Q: The target is dihydroneopterin aldolase: MPTDAQNACFEAGIKFGSLYHQFAGTPVSPESADSLARAIEESIANQPYCEAVRVTIRRDELEAALEDATADYTELTGRFLDVEMDIEYEGTAVQTKMEMEDGYPLMKLVSVEE

The starting antibody Fv, numbered sequentially along each chain, is: VH: QVQLQESGPGLVAPSQSLSITCTVSGFSITGHHVNWVRQPPGKGLEWLGMIKSDDEKKYNSALKSRLSISKDNSKSQVFLKMNSLHTDDTARYYCARSVQRIFDYWGQGTTVTVSS VL: DIVLTQSPASLSASVGETVTITCRASGNIYGRLAWYQQKQGKSPQLLVYYADRLADGVPSRFSGSGSGTQYSLKINSLQPDDFGSYYCQHYNRGYTFGGGTKLEIK

Modelled complex:
Amino acid sequence: MPTDAQNACFEAGIKFGSLYHQFAGTPVSPESADSLARAIEESIANQPYCEAVRVTIRRDELEAALEDATADYTELTGRFLDVEMDIEYEGTAVQTKMEMEDGYPLMKLVSVEE
Amino acid sequence: QVQLQESGPGLVAPSQSLSITCTVSGFSITGHHVNWVRQPPGKGLEWLGMIKSDDEKKYNSALKSRLSISKDNSKSQVFLKMNSLHTDDTARYYCARSVQRIFDYWGQGTTVTVSS
Amino acid sequence: DIVLTQSPASLSASVGETVTITCRASGNIYGRLAWYQQKQGKSPQLLVYYADRLADGVPSRFSGSGSGTQYSLKINSLQPDDFGSYYCQHYNRGYTFGGGTKLEIK
Repeated sequence: MPTDAQNACFEAGIKFGSLYHQFAGTPVSPESADSLARAIEESIANQPYCEAVRVTIRRDELEAALEDATADYTELTGRFLDVEMDIEYEGTAVQTKMEMEDGYPLMKLVSVEE
Repeated sequence: QVQLQESGPGLVAPSQSLSITCTVSGFSITGHHVNWVRQPPGKGLEWLGMIKSDDEKKYNSALKSRLSISKDNSKSQVFLKMNSLHTDDTARYYCARSVQRIFDYWGQGTTVTVSS
Repeated sequence: DIVLTQSPASLSASVGETVTITCRASGNIYGRLAWYQQKQGKSPQLLVYYADRLADGVPSRFSGSGSGTQYSLKINSLQPDDFGSYYCQHYNRGYTFGGGTKLEIK
């Protein structure tokens, strides 16, 4: 039988996968970054077991990507995203975050508390 | 517009029970969580507990043997019951909506005095 | 359980000054910190969540910062309506308020 901690970590993975695949590719500019981050938070926070979510779209990275570009927007990718999420399943609390490692948006467990 | 309003007994004798009603409007208690927080005179805030949108309840561990939270979705009401009152339970009692564990809307609060 | 220690417990300042209130956690709370303002005789109101995000309608002269165990609320250019009590609250696996900071007019 899977433990509550194993199930909680699985739920965290589902939420991150959903967040990334639903919103990656969305047009974003430095001016729209904060409102898009709030919309992503609202979409994910309504899901079961999600206790808190913080999404930050990195304006410094967007500005850097647009410095020599012909458009004043780009597509949202893991490069521009910082995500933190708190999951609670049957009394087990899991904290997670997503960050770029070696060019990949890696979803990591920060803590698991039973 | 989101509103919460507490209604309670005002004065209660020690060893008796406290019942407070929180009536909400502008949001659904099947879509949001409602919390109880108290503030003794001249002192800070203390979280008492919550009832989630799906009826799951959580209580402050120091008080949970004396607390019961329930709701009536059809009346948009949340109820706090506290047993075995002491004079130290004198406080202003608030209900508050939470989103992601933060309290974004608060009622006006109702003062309960526990005195013989 | 994580304990929040606010400092100072009380503070006197004049309109137009800038003040900083601190909140120290006994363990890492990973930015799960909110700030509330409570004016005399009123209910608390949310100012800041996730350490540095302003709640809707809060003036930009308020700002939050911090990480780990150390958090601050800064109020630039104090206005008459800013006097009252300020509470931090963590939501890292629980709901705990700090002891409060009373901000009084000088």

All structures and binding changes here are computed, not measured.

In the first trial, is light R32N, R53N and R93L predicted to be enhancing, neutral or detrimental?

A: Strongly detrimental. Light Arg32 forms salt bridges with target Glu84 and Asp86, light Arg53 with target Glu41, and light Arg93 lies against target Ala93 and Glu113. The variant has no reliable pose. Removing three positive charges from this acidic surface is a plausible cause.

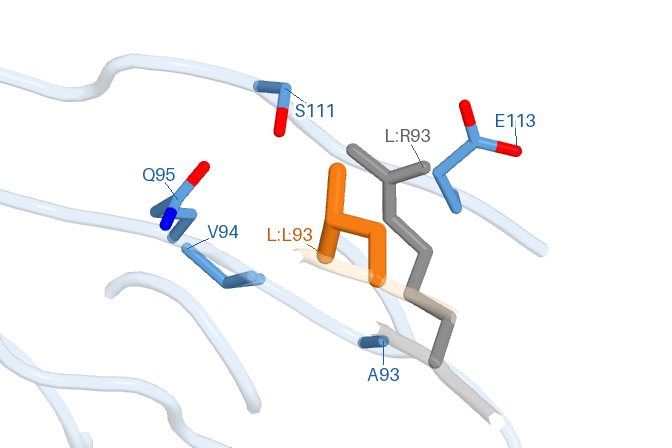
Light R93L near target Ala93 and Glu113, with the old side chain gray, the new orange and target residues blue. Only one of the repeated predictions is pictured each time, with dashes for its possible hydrogen bonds; the description keeps to bonds found in a majority of the models.

Q: Does light Y50Q retain less predicted affinity than the reference, still the starting design?

A: Yes, less. Light Tyr50, in CDR-L2, rests on target Val53 and Arg54, with a backbone hydrogen bond to the latter. Glutamine's placement is uncertain, but it probably lacks the broad face that covers this strand.

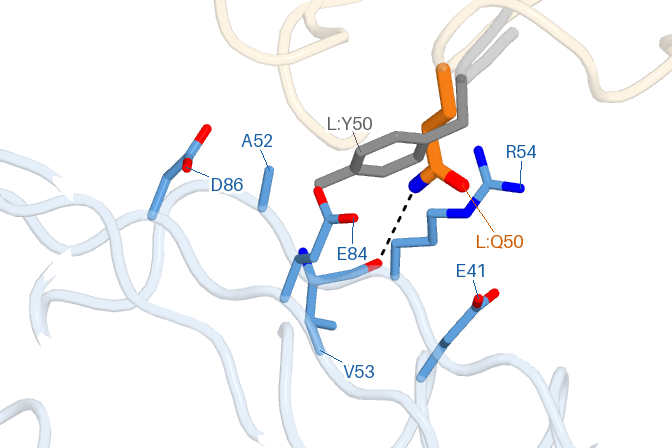
Light Y50Q beside target Val53 and Arg54.

Q: How do light Y49F, Y50K and R53N affect the computed favourability of binding?

A: It falls steeply, and no dependable pose emerges. Light Tyr49, in the framework, only grazes target Arg38. The likelier costs are losing the ring at light 50 and the arginine at light 53, which also hydrogen-bonds to target Thr56 and the Val55 backbone.

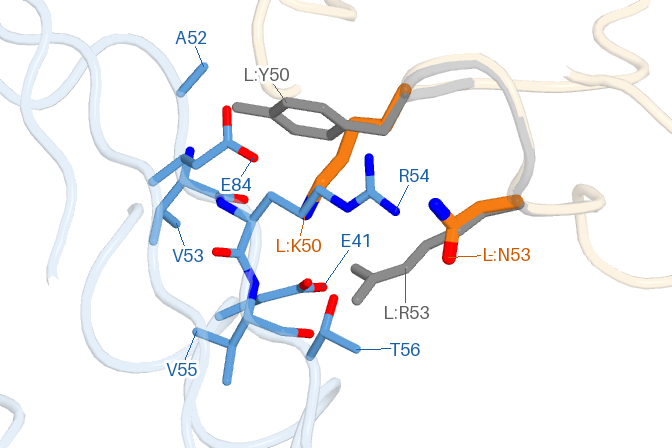
Light Y50K and R53N, overlaid on the reference pose, near target Glu41 and Arg54.

Q: What is the modelled outcome of light Y50L, D52E and D56S?

A: Greatly impaired binding. Light Asp52 pairs with target Arg54, while light Asp56 has no lasting contact. Glutamate keeps the charge but lengthens the reach, and leucine replaces the ring. With the variant's position unresolved, blame cannot be assigned.

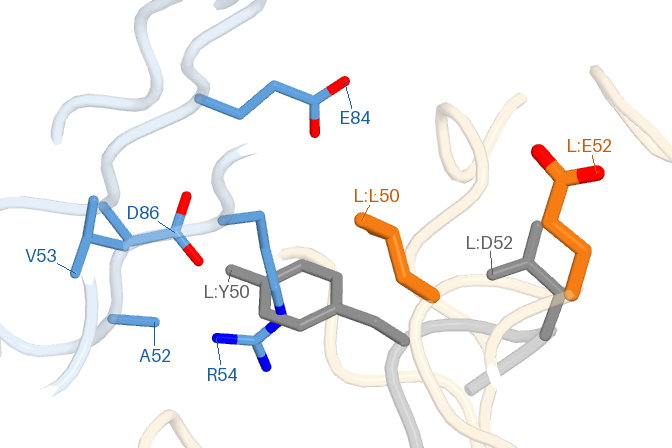
Light Y50L and D52E near target Val53 and Arg54.

Q: How would you classify the predicted effect of light R53I alone?

A: Detrimental. Isoleucine cannot reproduce arginine's salt bridge to target Glu41 or its side-chain hydrogen bonds. The new pose is uncertain, but those links seem to outweigh arginine's closeness to the like-charged target Arg54.

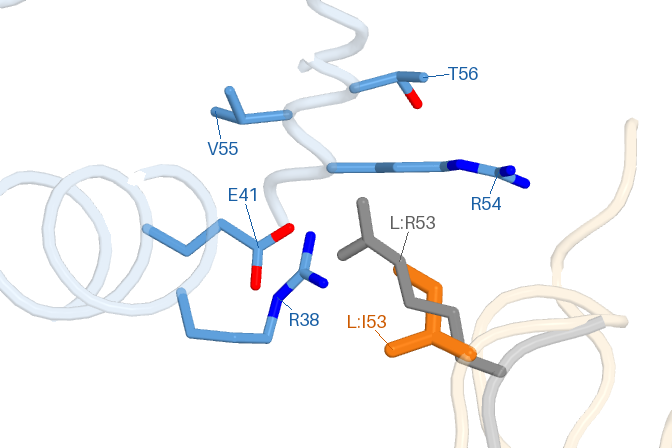
Light R53I among target Glu41, Arg54 and Thr56.

Q: Is light Y50W expected to hold less affinity than the reference?

A: No, far more, and it becomes the reference. Tryptophan keeps tyrosine's contacts with target Val53 and Arg54, extends onto Ala52 and adds a hydrogen bond to the Val53 backbone. A larger ring with an NH donor appears to suit this exposed strand.

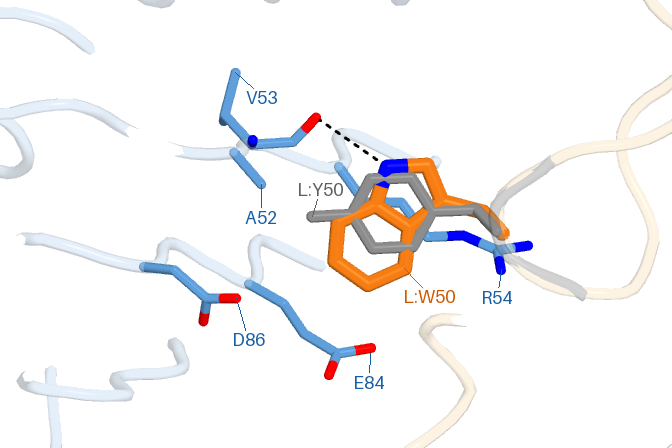
Light Y50W against target Ala52, Val53 and Arg54.

Q: What happens to computed favourability with heavy E56Y, light W50Y and light N92L?

A: It drops sharply, with no trustworthy pose. Tyrosine at heavy 56 removes a negative charge near target Glu88, but leucine cannot make light Asn92's hydrogen bond to target Gln95. Reverting light Trp50 probably surrenders its earlier gain.

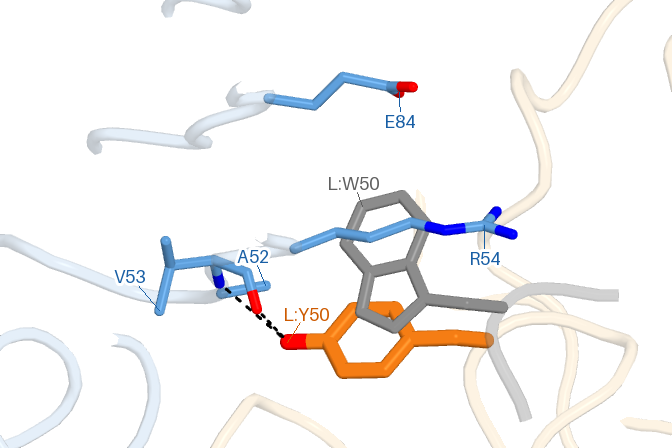
Light W50Y beside target Ala52, Val53 and Arg54.

Q: Characterise the predicted outcome of light W50G, R53Y and R93H.

A: Severely impaired binding. Glycine leaves no side chain to cover the strand, and the arginines that pair with target Glu41 and Glu113 are gone. The variant cannot be placed with confidence, and any of these losses could contribute.

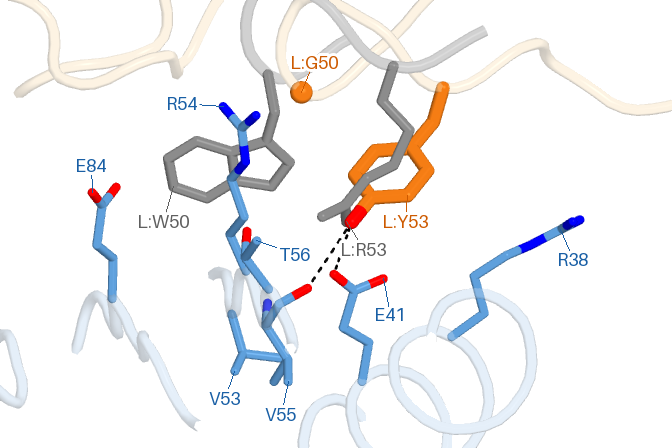
Light W50G and R53Y near target Glu41, Val53 and Arg54.

Q: Are heavy K58M, heavy R101L and light R93Y together modelled as enhancing, neutral or detrimental?

A: Detrimental. Heavy 58 loses its salt bridge to target Glu88. Heavy 101, in CDR-H3, gives up bridges to target Glu51, Asp86 and Glu88, leaving leucine against Glu51 and Ala52. Heavy Lys52 also loses target Glu51, which heavy His33 now hydrogen-bonds. Light Tyr93 trades a bridge to target Glu113 for hydrogen bonds to Gln95 and Ser111, apparently too little compensation for so much lost charge pairing.

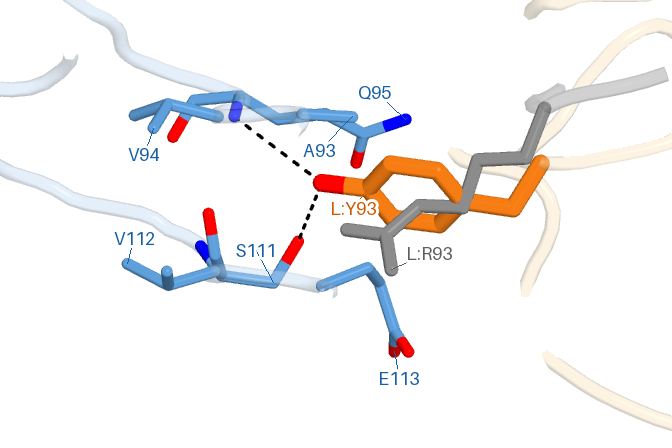
Light R93Y near target Gln95, Ser111 and Glu113.

Q: Does heavy K58Y with light W50Y and D52E retain less predicted affinity?

A: Yes, much less, and its pose is unsettled. Heavy Lys58's charge beside target Glu88 disappears, the ring at light 50 shrinks and the acid facing target Arg54 lengthens. Only the ring swap has been compared alone, and that comparison favours tryptophan.

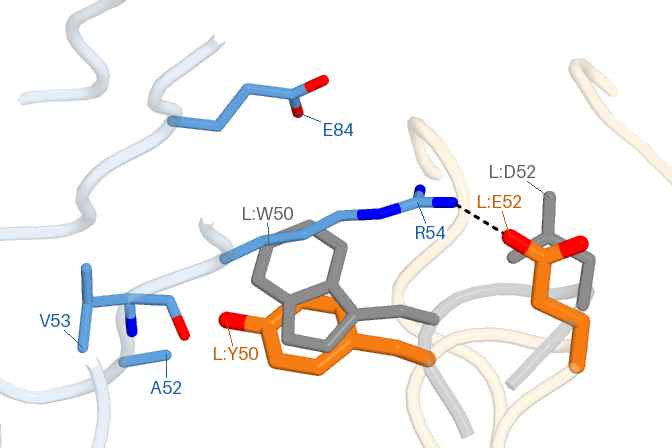
Light W50Y and D52E near target Val53 and Arg54.

Q: How does light Y30E affect computed favourability?

A: It is essentially unaffected, so the reference stays. Light Tyr30, in CDR-L1, only brushes target Glu84, Gln95 and Val110, and glutamate's contacts are similarly faint. Light Asp52 loses its bridge to target Arg54 without an evident net cost.

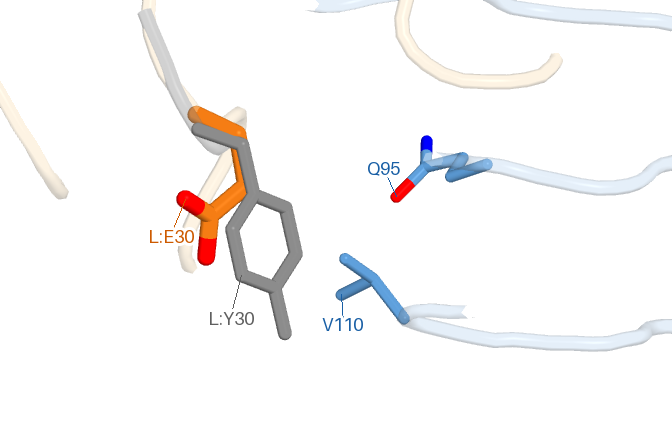
Light Y30E near target Gln95 and Val110.

Q: What binding outcome is predicted for heavy K58Y, heavy R101K and light N92G?

A: Improved binding, and all three are carried forward. Heavy Lys101 keeps only the bridge to target Glu88 but lies against Glu51 and Ala52. Heavy Tyr58 and light Gly92 just skim target Glu88, giving up a salt bridge and a hydrogen bond respectively. Heavy His33 and Gln100 gain hydrogen bonds to target Glu51, and light Arg93 leaves target Glu113 for the Gly91 backbone. The loops may settle better, though no single substitution can be credited.

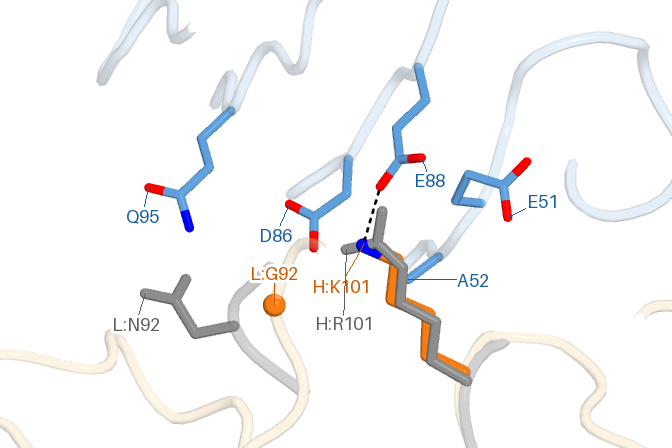
Heavy R101K and light N92G near target Glu51, Glu88 and Gln95.

Q: How does heavy E56R classify in the predictions?

A: About neutral, and it is not kept. Heavy Glu56, in CDR-H2, scarcely reaches target Gly91, whereas arginine rests on that loop and pairs with Glu90. Heavy Tyr58 gains a hydrogen bond to target Glu88, but heavy Lys101 loses its bridge there, so the changes may cancel.

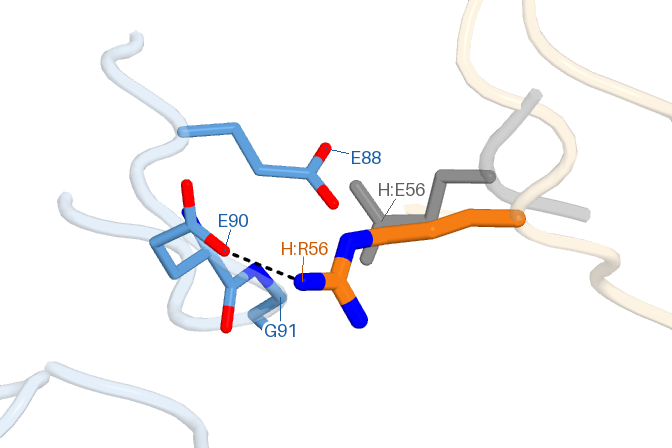
Heavy E56R near target Glu88, Glu90 and Gly91.

Q: On this reference, does light Y30E retain less predicted affinity?

A: No, about the same, and the reference stands. Tyrosine and glutamate both lean on target Val110, suggesting that this contact needs no ring.

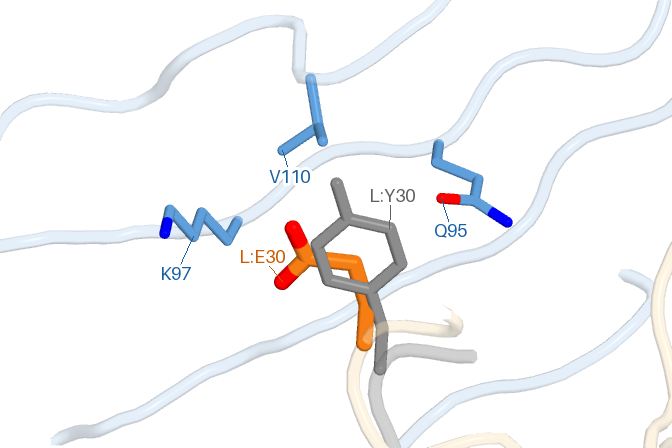
Light Y30E beside target Val110.

Q: What does light R53H do to modelled favourability?

A: It goes far down. Histidine hydrogen-bonds to target Arg38 and Glu41 but loses the Glu41 salt bridge and the bond to the Val55 backbone. Light Trp50 and heavy Gln100 also lose hydrogen bonds, to target Arg54 and Glu51. Arginine's length and charge seem to steady the wider interface.

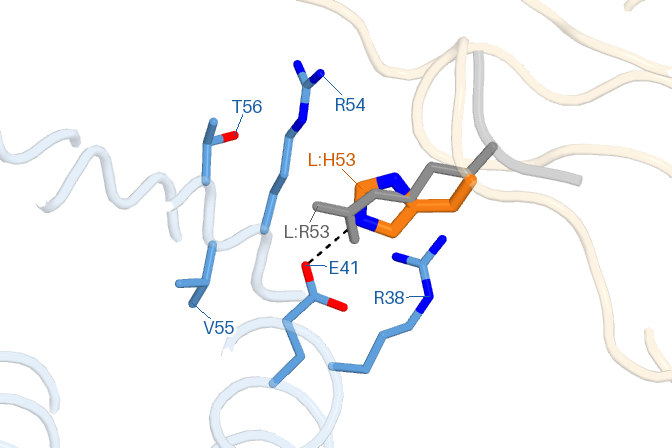
Light R53H among target Arg38, Glu41 and Val55.

Q: Characterise the expected outcome of heavy K52P with light W50L and D52E.

A: Heavily impaired binding, without a credible pose. Proline removes heavy Lys52's bridges to target Glu51 and Glu88 and may distort CDR-H2. Leucine forfeits the tryptophan ring, and the acid facing target Arg54 lengthens. Their separate effects are unknown.

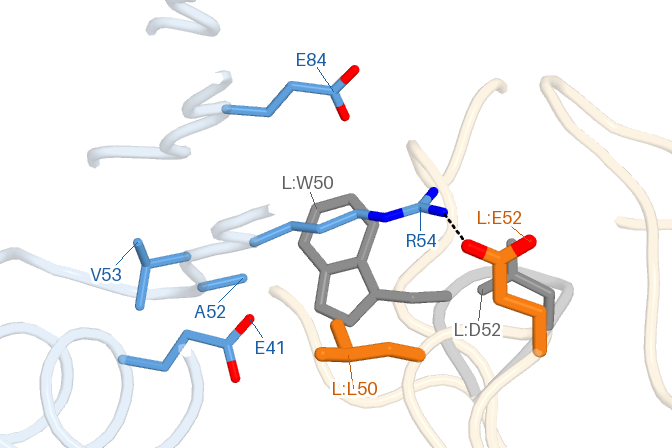
Light W50L and D52E near target Val53 and Arg54.

Q: Is heavy E56R with light Y30E and G94L predicted to be enhancing, neutral or detrimental?

A: Enhancing, so this becomes the reference. Heavy Arg56 pairs with target Glu90, and light Glu30 stays on target Val110. Heavy Lys52 and Tyr58 close in on target Glu88, while heavy Lys101 loses that bridge and heavy Gln100 leaves target Ala45. Light 94 has no stable target contact as glycine or leucine. Since the other two substitutions are each neutral alone, leucine might shape CDR-L3, or the three may cooperate; the contacts do not decide it.

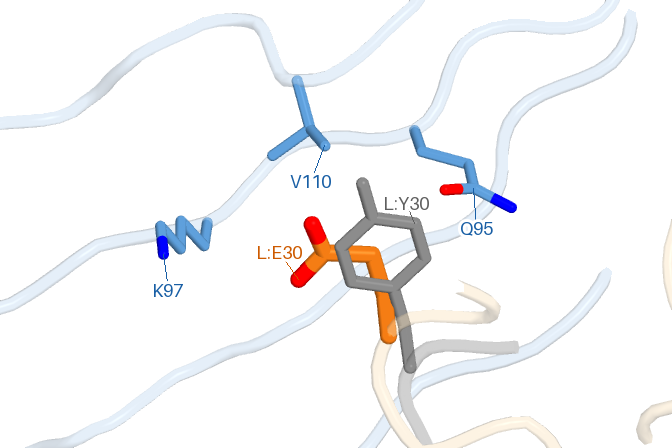
Light Y30E near target Gln95, Lys97 and Val110.

Q: Which design is best overall?

A: That one, with a confidently modelled interface and much stronger predicted binding than the start. It carries heavy E56R, K58Y and R101K, and light Y30E, Y50W, N92G and G94L.

Its sequence is: VH: QVQLQESGPGLVAPSQSLSITCTVSGFSITGHHVNWVRQPPGKGLEWLGMIKSDDRKYYNSALKSRLSISKDNSKSQVFLKMNSLHTDDTARYYCARSVQKIFDYWGQGTTVTVSS VL: DIVLTQSPASLSASVGETVTITCRASGNIEGRLAWYQQKQGKSPQLLVYWADRLADGVPSRFSGSGSGTQYSLKINSLQPDDFGSYYCQHYGRLYTFGGGTKLEIK

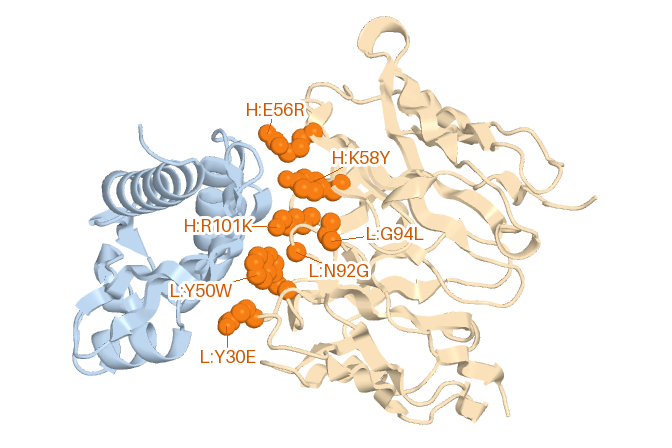
The final complex, target pale blue and binder pale orange, with substituted side chains as orange spheres.

Q: What does this target want from a binder?

A: The predictions most clearly favour tryptophan at light 50, covering target Val53 and Arg54, and arginine at light 53, reaching target Glu41 and the Val55 backbone. Nearby, light Asp52 pairs with target Arg54 and heavy Gln100 hydrogen-bonds to the target Val53 backbone.

The favoured design meets the target's acids with positive side chains: light Arg32 at Glu84 and Asp86, heavy Lys52 at Glu51 and Glu88, heavy Lys101 at Asp86 and heavy Arg56 at Glu90. Heavy His33 and Tyr58 add hydrogen bonds to target Glu51 and Glu88, and light Arg93 binds the target backbone. Light 30 accepts tyrosine or glutamate.

The predictions argue against smaller side chains at light 50, uncharged ones at light 53, and stripping several positive charges at once. Light D52E appears only in unfavourable combinations, so its own cost is unknown. An added salt bridge alone does not guarantee a predicted gain.